Mutations in an antibody Fv directed at a structural head protein

The surface that the Fv covered on its target, a structural head protein, consisted of several strands and their adjoining loops, with aliphatic and aromatic side chains lying among charged ones. All structures and binding effects reported here were predicted by computation, and none was measured.

Target sequence: MSTVAQLSIYVKQFVRLNLKDEDVILTDGEKWNIFVLNKNKLLIRDSDRIVVTTIDYDSFGKIIKIDHSDFVNSSMATDKAYEVLKTYIAHRYGV

Starting Fv: VH: EVKLVESGPELKKPGETVKISCKASGFTFTDYDINWVKQAPGKGLKWMGWIDADKGKTTYADDFKGRFAFSLETSASTAYLQINNLKNEDTATYFCARQDKRDDSLDYWGQGTTLTVSS VL: DIVMTQAPATLSVTPGDRVSLSCRASQSILVVLYWYQQKSHESPRLLLKYAENLASGIPSRFSGSGSGSDFTLTINSVEPEDVGMYYCQNYHNRRITFGGGTKLEIK

Numbering is sequential along each chain and follows no antibody scheme. Binder residues are marked VH or VL, and unmarked residues belong to the target. In the starting model, the light-chain loops lay over Phe35, Leu37, Val51, Phe71 and their neighbours, while CDR-H3 reached Arg45 and Arg49. Each mutant was made from, and compared with, the best design so far, called the template.

1. The first mutant was VH D103E with VL L30V. VH Asp103, in CDR-H3, only grazed Phe35 and Arg45, whereas VL Leu30, in CDR-L1, packed against Val51, Thr54, Asp67, His68 and Ser69. The pair was predicted to destabilize the complex and was dropped. No reliable pose was obtained, so the new contacts were unknown. Valine is shorter than leucine and may have left that patch underfilled, although the two mutations were not separated.

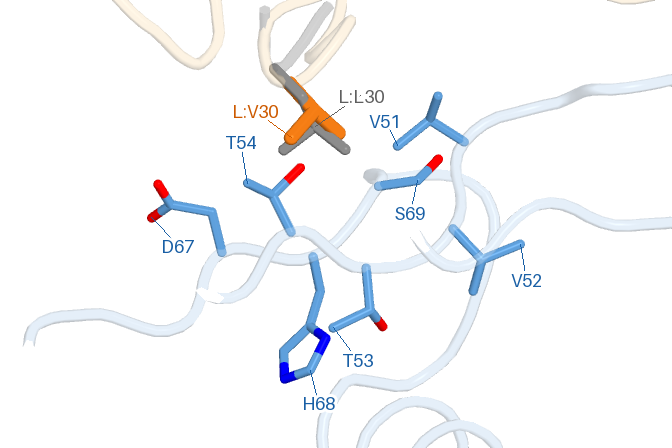
VL L30V is shown near Val51, Thr54, Asp67, His68 and Ser69, with the old side chain gray, the new one orange and target residues blue. In every panel, a dashed line is a polar contact in that particular model; the text follows the consensus of the predictions, so the two can differ.

2. VL Y50F removed the hydroxyl from a CDR-L2 tyrosine that rested on Phe35, Leu37 and Leu43 and hydrogen-bonded to Arg45. The predicted effect was neutral, and the template stood. VL Phe50 kept the hydrophobic packing without the hydrogen bond, and VH Asp104 settled against Arg49. The ring therefore appeared to matter more than its hydroxyl.

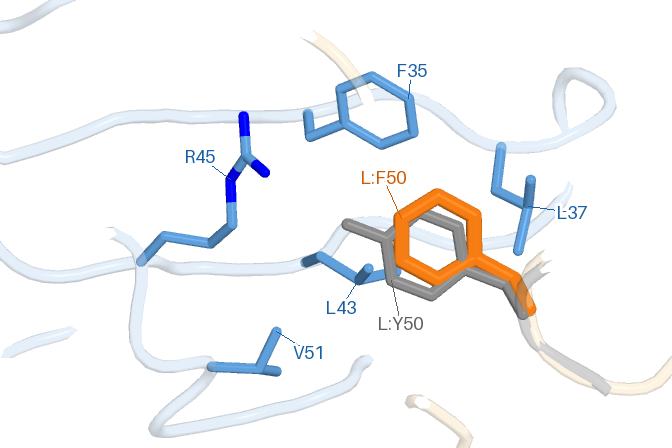
VL Y50F is shown with Phe35, Leu37, Leu43, Arg45 and Val51.

3. VH K101E/D104Q changed two charges in CDR-H3. VH Lys101 had made a backbone hydrogen bond to Arg49, and VH Asp104 had been in only marginal contact with Arg45 and Arg49. This mutant was predicted to stabilize the complex and became the template. VH Gln104 hydrogen-bonded to Arg45 and packed on Arg49, VH Glu101 just brushed Arg49, and VL Tyr91 gained a hydrogen bond to the backbone of Asp48. The longer glutamine may have reached the arginines more easily, and removing a positive charge near them may also have helped; neither mutation could be credited alone.

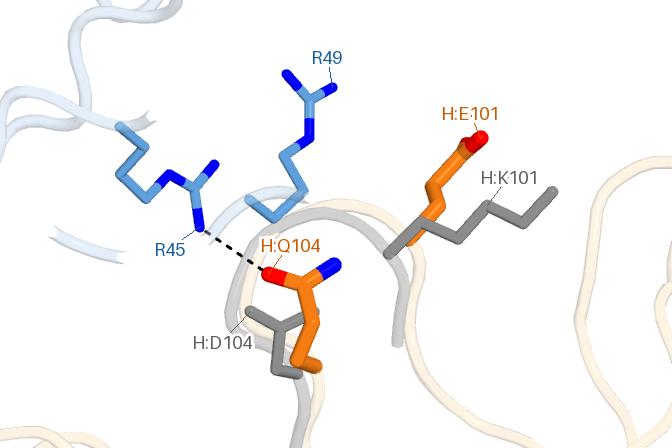
VH K101E/D104Q is shown beside Arg45 and Arg49.

4. VL L30I/Y50H altered both the leucine on the patch around Val51 and His68 and the tyrosine on Phe35, Leu37 and Leu43. The predicted effect was strongly negative, and both mutations were discarded. The model gave no dependable placement of the Fv. Isoleucine branches closer to the backbone than leucine, and histidine is smaller and more polar than tyrosine, so either or both could have spoiled the hydrophobic fit.

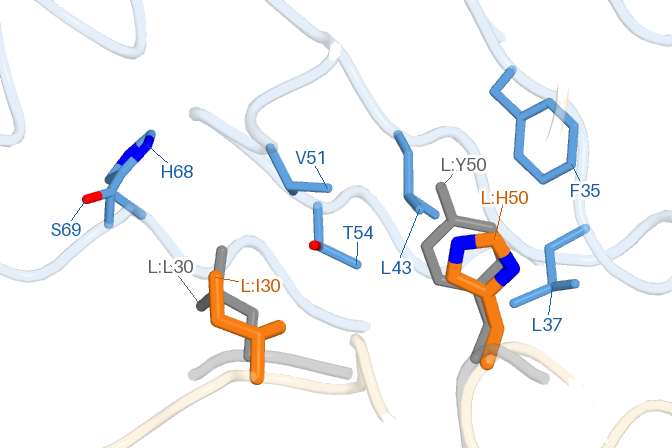
VL L30I/Y50H is shown with Phe35, Leu37, Leu43, Val51, Thr54, His68 and Ser69.

5. VL L30Y/N53D put a large aromatic residue in place of the same leucine and an acid in place of a CDR-L2 asparagine that lay against Leu37. A large destabilization was predicted, so the template was kept. Again the pose was too uncertain to yield contacts. Crowding by the tyrosine and an unfavorable charge beside Leu37 were both plausible causes.

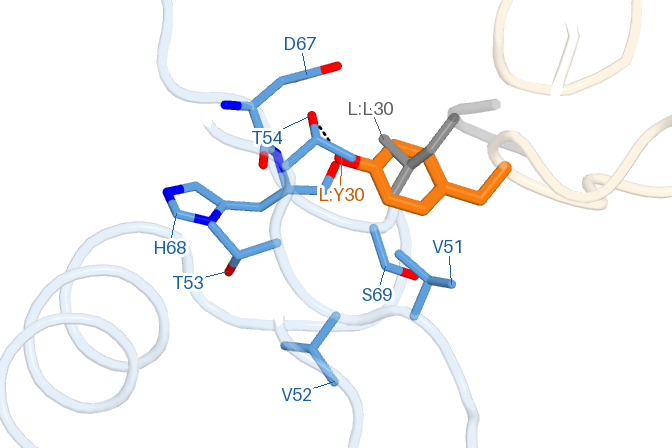
VL L30Y is shown among Val51, Thr54, Asp67, His68 and Ser69.

6. VH R102I was combined with VL Y50F. VH Arg102, in CDR-H3, packed on Phe35 and made a backbone hydrogen bond to Arg45, the residue also bonded by the VL Tyr50 hydroxyl. Predicted stability was essentially unchanged, and neither mutation was retained. VH Ile102 preserved both interactions, VL Phe50 kept its hydrophobic partners but lost the bond to Arg45, and VH Glu101 formed a backbone hydrogen bond to Arg49. A positive charge at VH 102 thus seemed unnecessary in this template.

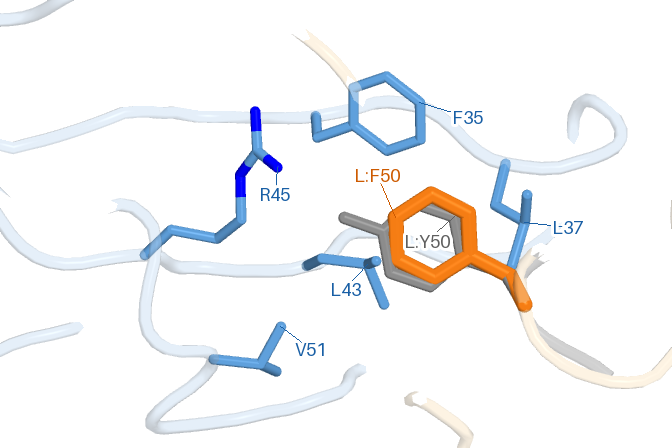
VL Y50F is shown against Phe35, Leu37 and Leu43, with Arg45 and Val51 also drawn.

7. VH Q104D, which restored the original aspartate, was paired with VL E52S in CDR-L2. VH Gln104 had engaged Arg45 and Arg49, and VL Glu52 had hydrogen-bonded to Asn38. The predicted effect was negative, leaving the template in place. VL Ser52 still bonded to Asn38. VH Asp104 formed a salt bridge with Arg49 but gave up the hydrogen bond to Arg45, and VL Tyr91 lost its bond to Asp48. New contacts from VH Glu101 to Arg49 and from VL Val31 to Leu43 evidently did not compensate. The result was consistent with a preference for glutamine at VH 104, though the serine may have contributed.

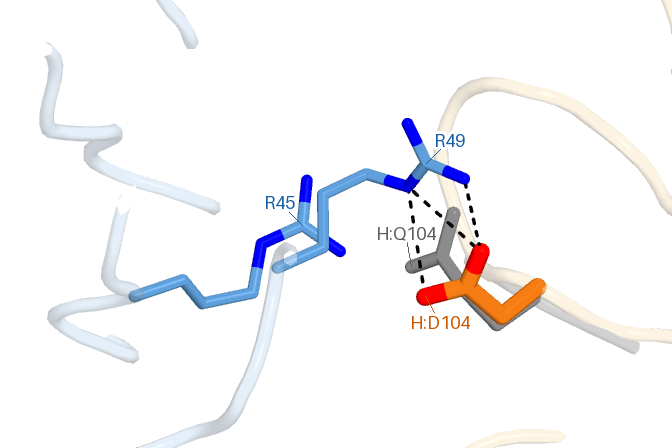
VH Q104D is shown next to Arg45 and Arg49.

8. VL L30F/Y50F placed phenylalanine at the leucine covering Val51, Thr54 and the Asp67 to Ser69 stretch, and at the tyrosine over Phe35, Leu37 and Leu43. The mutant was predicted to destabilize the complex and was not pursued. VL Phe30 kept the leucine's partners and added Thr53, but the surrounding contacts shifted. VL Gln27 left Phe71, VL Val31 moved from Lys41 to Thr54, and VL Tyr91 released Asp48, while VL Ser28 bonded to Asp70 and VL Glu52 paired with Lys41. Because VL Y50F had been neutral, the bulkier residue at VL 30 was the likelier cause, perhaps by displacing CDR-L1.

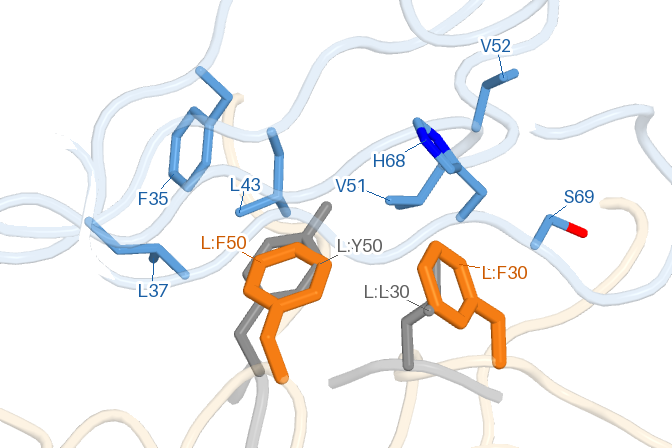
VL L30F/Y50F is shown with Phe35, Leu37, Leu43, Val51, His68 and Ser69.

9. VH D103E and VL S28A affected two peripheral residues, the aspartate skimming Phe35 and Arg45 and a CDR-L1 serine that scarcely met Asp70. No appreciable change was predicted, and the template remained. VH Glu103 packed on Phe35, while VL Ala28 stayed at the fringe. VH Glu101 gained a salt bridge with Arg49, and VL Asn53 lost contact with Leu37. The apparent tolerance of VH D103E pointed to VL L30V as the main liability in mutant 1, although the templates differed.

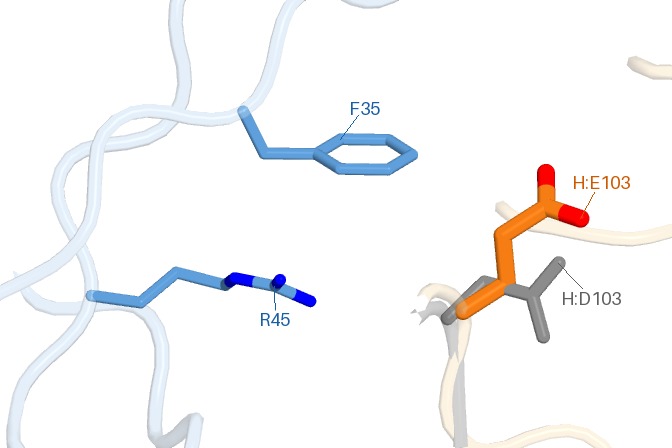
VH D103E is shown near Phe35 and Arg45.

10. VL H92I replaced a CDR-L3 histidine that packed on Phe71. The predicted effect was positive, and the mutant became the new template. VL Ile92 also lay on Phe71, and its neighbours engaged further: VL Tyr91 packed on Ile50, VL Asn93 on Phe71, and VL Arg94 added a salt bridge with Asp46. The contacts of VL Asn53 with Leu37 and VL Tyr91 with the Asp48 backbone were lost. A branched, nonpolar side chain probably suited this hydrophobic spot better than histidine and helped seat the whole loop.

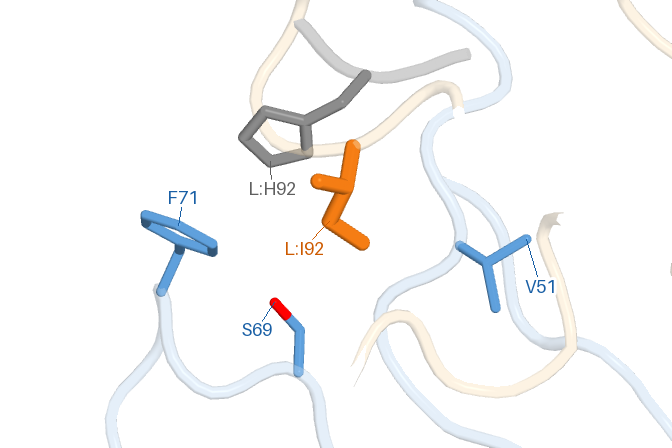
VL H92I is shown with Val51, Ser69 and Phe71.

11. VH R102K exchanged one basic residue for another. In the current template, VH Arg102 formed a salt bridge with Asp21 in addition to its Phe35 packing and backbone hydrogen bond to Arg45. The mutation was predicted neither to stabilize nor to destabilize the complex, and it was not adopted. VH Lys102 retained only the backbone bond, which suggested that the arginine's side-chain contacts contributed little.

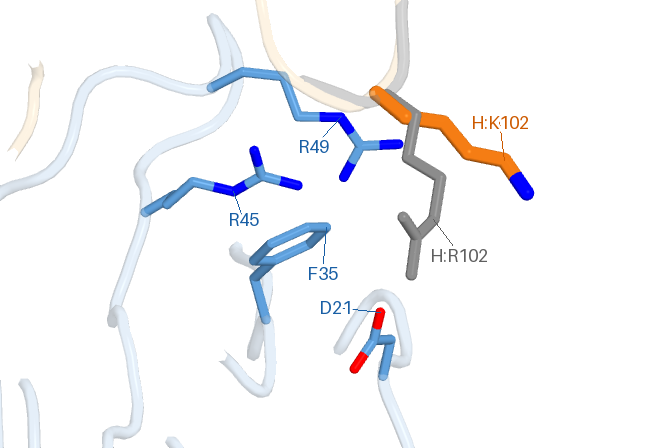
VH R102K is shown with Asp21, Phe35, Arg45 and Arg49.

12. VH R102H was joined by VL N53L. The arginine touched Asp21, Phe35 and Arg45, and VL Asn53 now hydrogen-bonded to Asn38. The predicted effect was negligible, so the template was unchanged. VH His102 kept just the backbone bond to Arg45. VL Leu53 packed on Phe35 and Leu37, VL Val31 and VL Glu52 also met Leu37, and VL Tyr50 reached Val51. The extra packing may have balanced the lost interactions, or neither change may have mattered much.

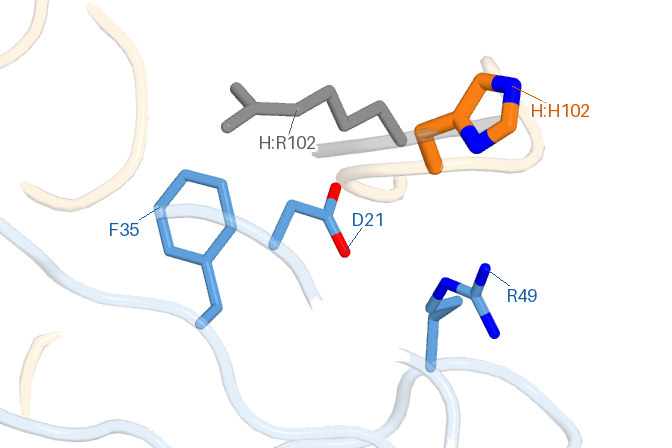
VH R102H is shown near Asp21, Phe35 and Arg49.

13. VH R102Y and VL I92L replaced the arginine spanning Asp21, Phe35 and Arg45 and the isoleucine on Phe71. Together they were predicted to destabilize the complex, and both were rejected. VH Tyr102 hydrogen-bonded to and packed on Asp21 while keeping the Phe35 and Arg45 contacts. VL Leu92 stayed on Phe71 and VL Asn53 returned to Leu37, but VL Arg94 lost its salt bridge with Asp46. Leucine may have supported CDR-L3 less well than isoleucine, although a cost from the tyrosine could not be excluded.

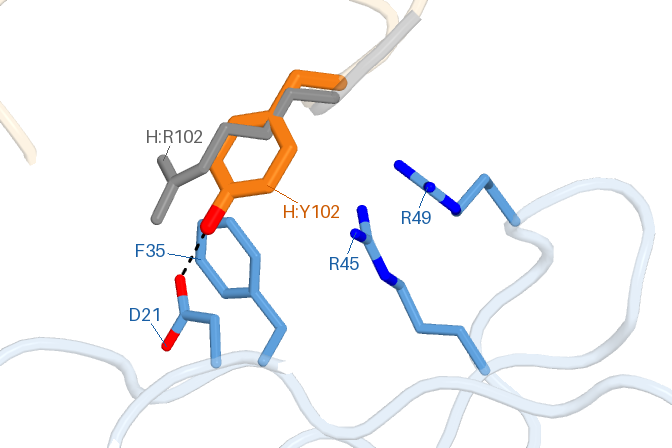
VH R102Y is shown with Asp21, Phe35, Arg45 and Arg49.

14. VH R102N put a short amide in place of the arginine that paired with Asp21, packed on Phe35 and bonded to Arg45. The predicted effect was negative, and the arginine stayed. VH Asn102 lost the salt bridge, kept the other interactions and added a hydrogen bond to Arg45. These contacts did not explain the outcome, since lysine and histidine had lost the same salt bridge without a predicted penalty.

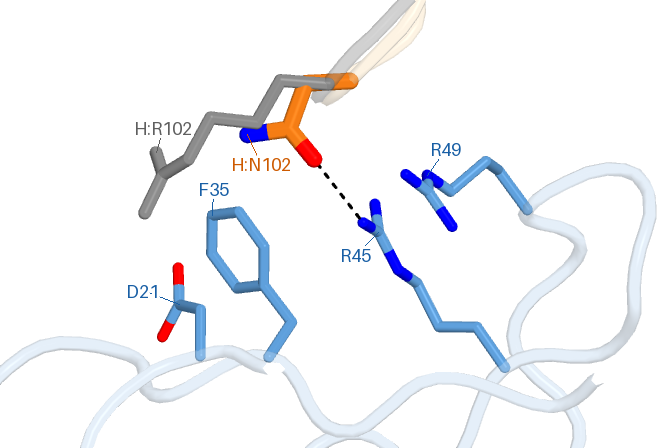
VH R102N is shown beside Asp21, Phe35, Arg45 and Arg49.

15. VL Y50F/R95L combined removal of the hydroxyl that bonded to Arg45 with replacement of a CDR-L3 arginine that had no persistent target contact. The mutant was predicted to stabilize the complex and was carried forward. VL Phe50 packed on Phe35, Leu37 and Leu43 as before, VL Leu95 likewise had no steady partner on the target, and VL Tyr91 regained its hydrogen bond to the Asp48 backbone. The earlier neutrality of VL Y50F hinted at an indirect effect of VL R95L on loop shape or charge, but that mutation was never tested alone.

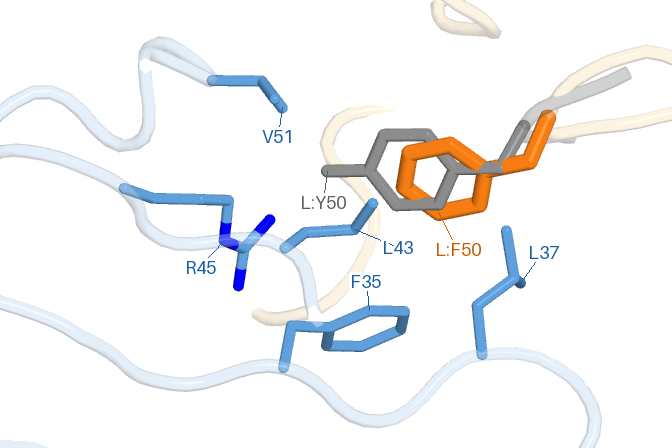
VL Y50F is shown with Phe35, Leu37, Leu43, Arg45 and Val51.

Mutant 15 was the best design overall, carrying VH K101E/D104Q and VL Y50F/H92I/R95L. Its complex was predicted to be far more stable than the starting one, and its interface was modelled with confidence.

Final Fv: VH: EVKLVESGPELKKPGETVKISCKASGFTFTDYDINWVKQAPGKGLKWMGWIDADKGKTTYADDFKGRFAFSLETSASTAYLQINNLKNEDTATYFCARQDERDQSLDYWGQGTTLTVSS VL: DIVMTQAPATLSVTPGDRVSLSCRASQSILVVLYWYQQKSHESPRLLLKFAENLASGIPSRFSGSGSGSDFTLTINSVEPEDVGMYYCQNYINRLITFGGGTKLEIK

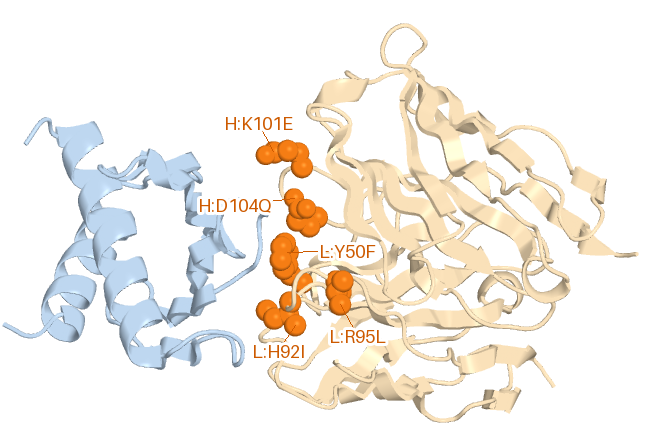
The whole final complex is shown with the target pale blue, the binder pale orange and the side chains that differ from the start as orange spheres.

Taken together, the predictions favored nonpolar side chains of well-matched shape at three light-chain positions. Leucine was preferred at VL 30, against Val51, Thr54 and Asp67 to Ser69. At VL 50, a tyrosine or phenylalanine ring suited Phe35, Leu37 and Leu43, with the hydroxyl dispensable. Isoleucine was favored at VL 92, in the region of Phe71 and Val51, and packed on Val51 in the final model. Around these sat complementary polar residues: VL Arg94 paired with Asp46 and Asp48, and VH Glu101 and VH Gln104 lay against Arg49. VH 102 kept its backbone hydrogen bond to Arg45 in every variant and tolerated arginine, lysine, histidine or isoleucine.

The predictions argued against asparagine at VH 102 and against smaller, differently branched or aromatic replacements at VL 30, although each of the latter was accompanied by a second mutation. Histidine at VL 50, aspartate at VL 53 or VH 104, serine at VL 52, leucine at VL 92 and tyrosine at VH 102 also appeared in unfavorable pairs and warranted caution. Added contacts alone did not ensure a predicted gain, and the favored designs kept the light-chain packing intact while CDR-L3 and CDR-H3 engaged the target from Asp46 to Val51.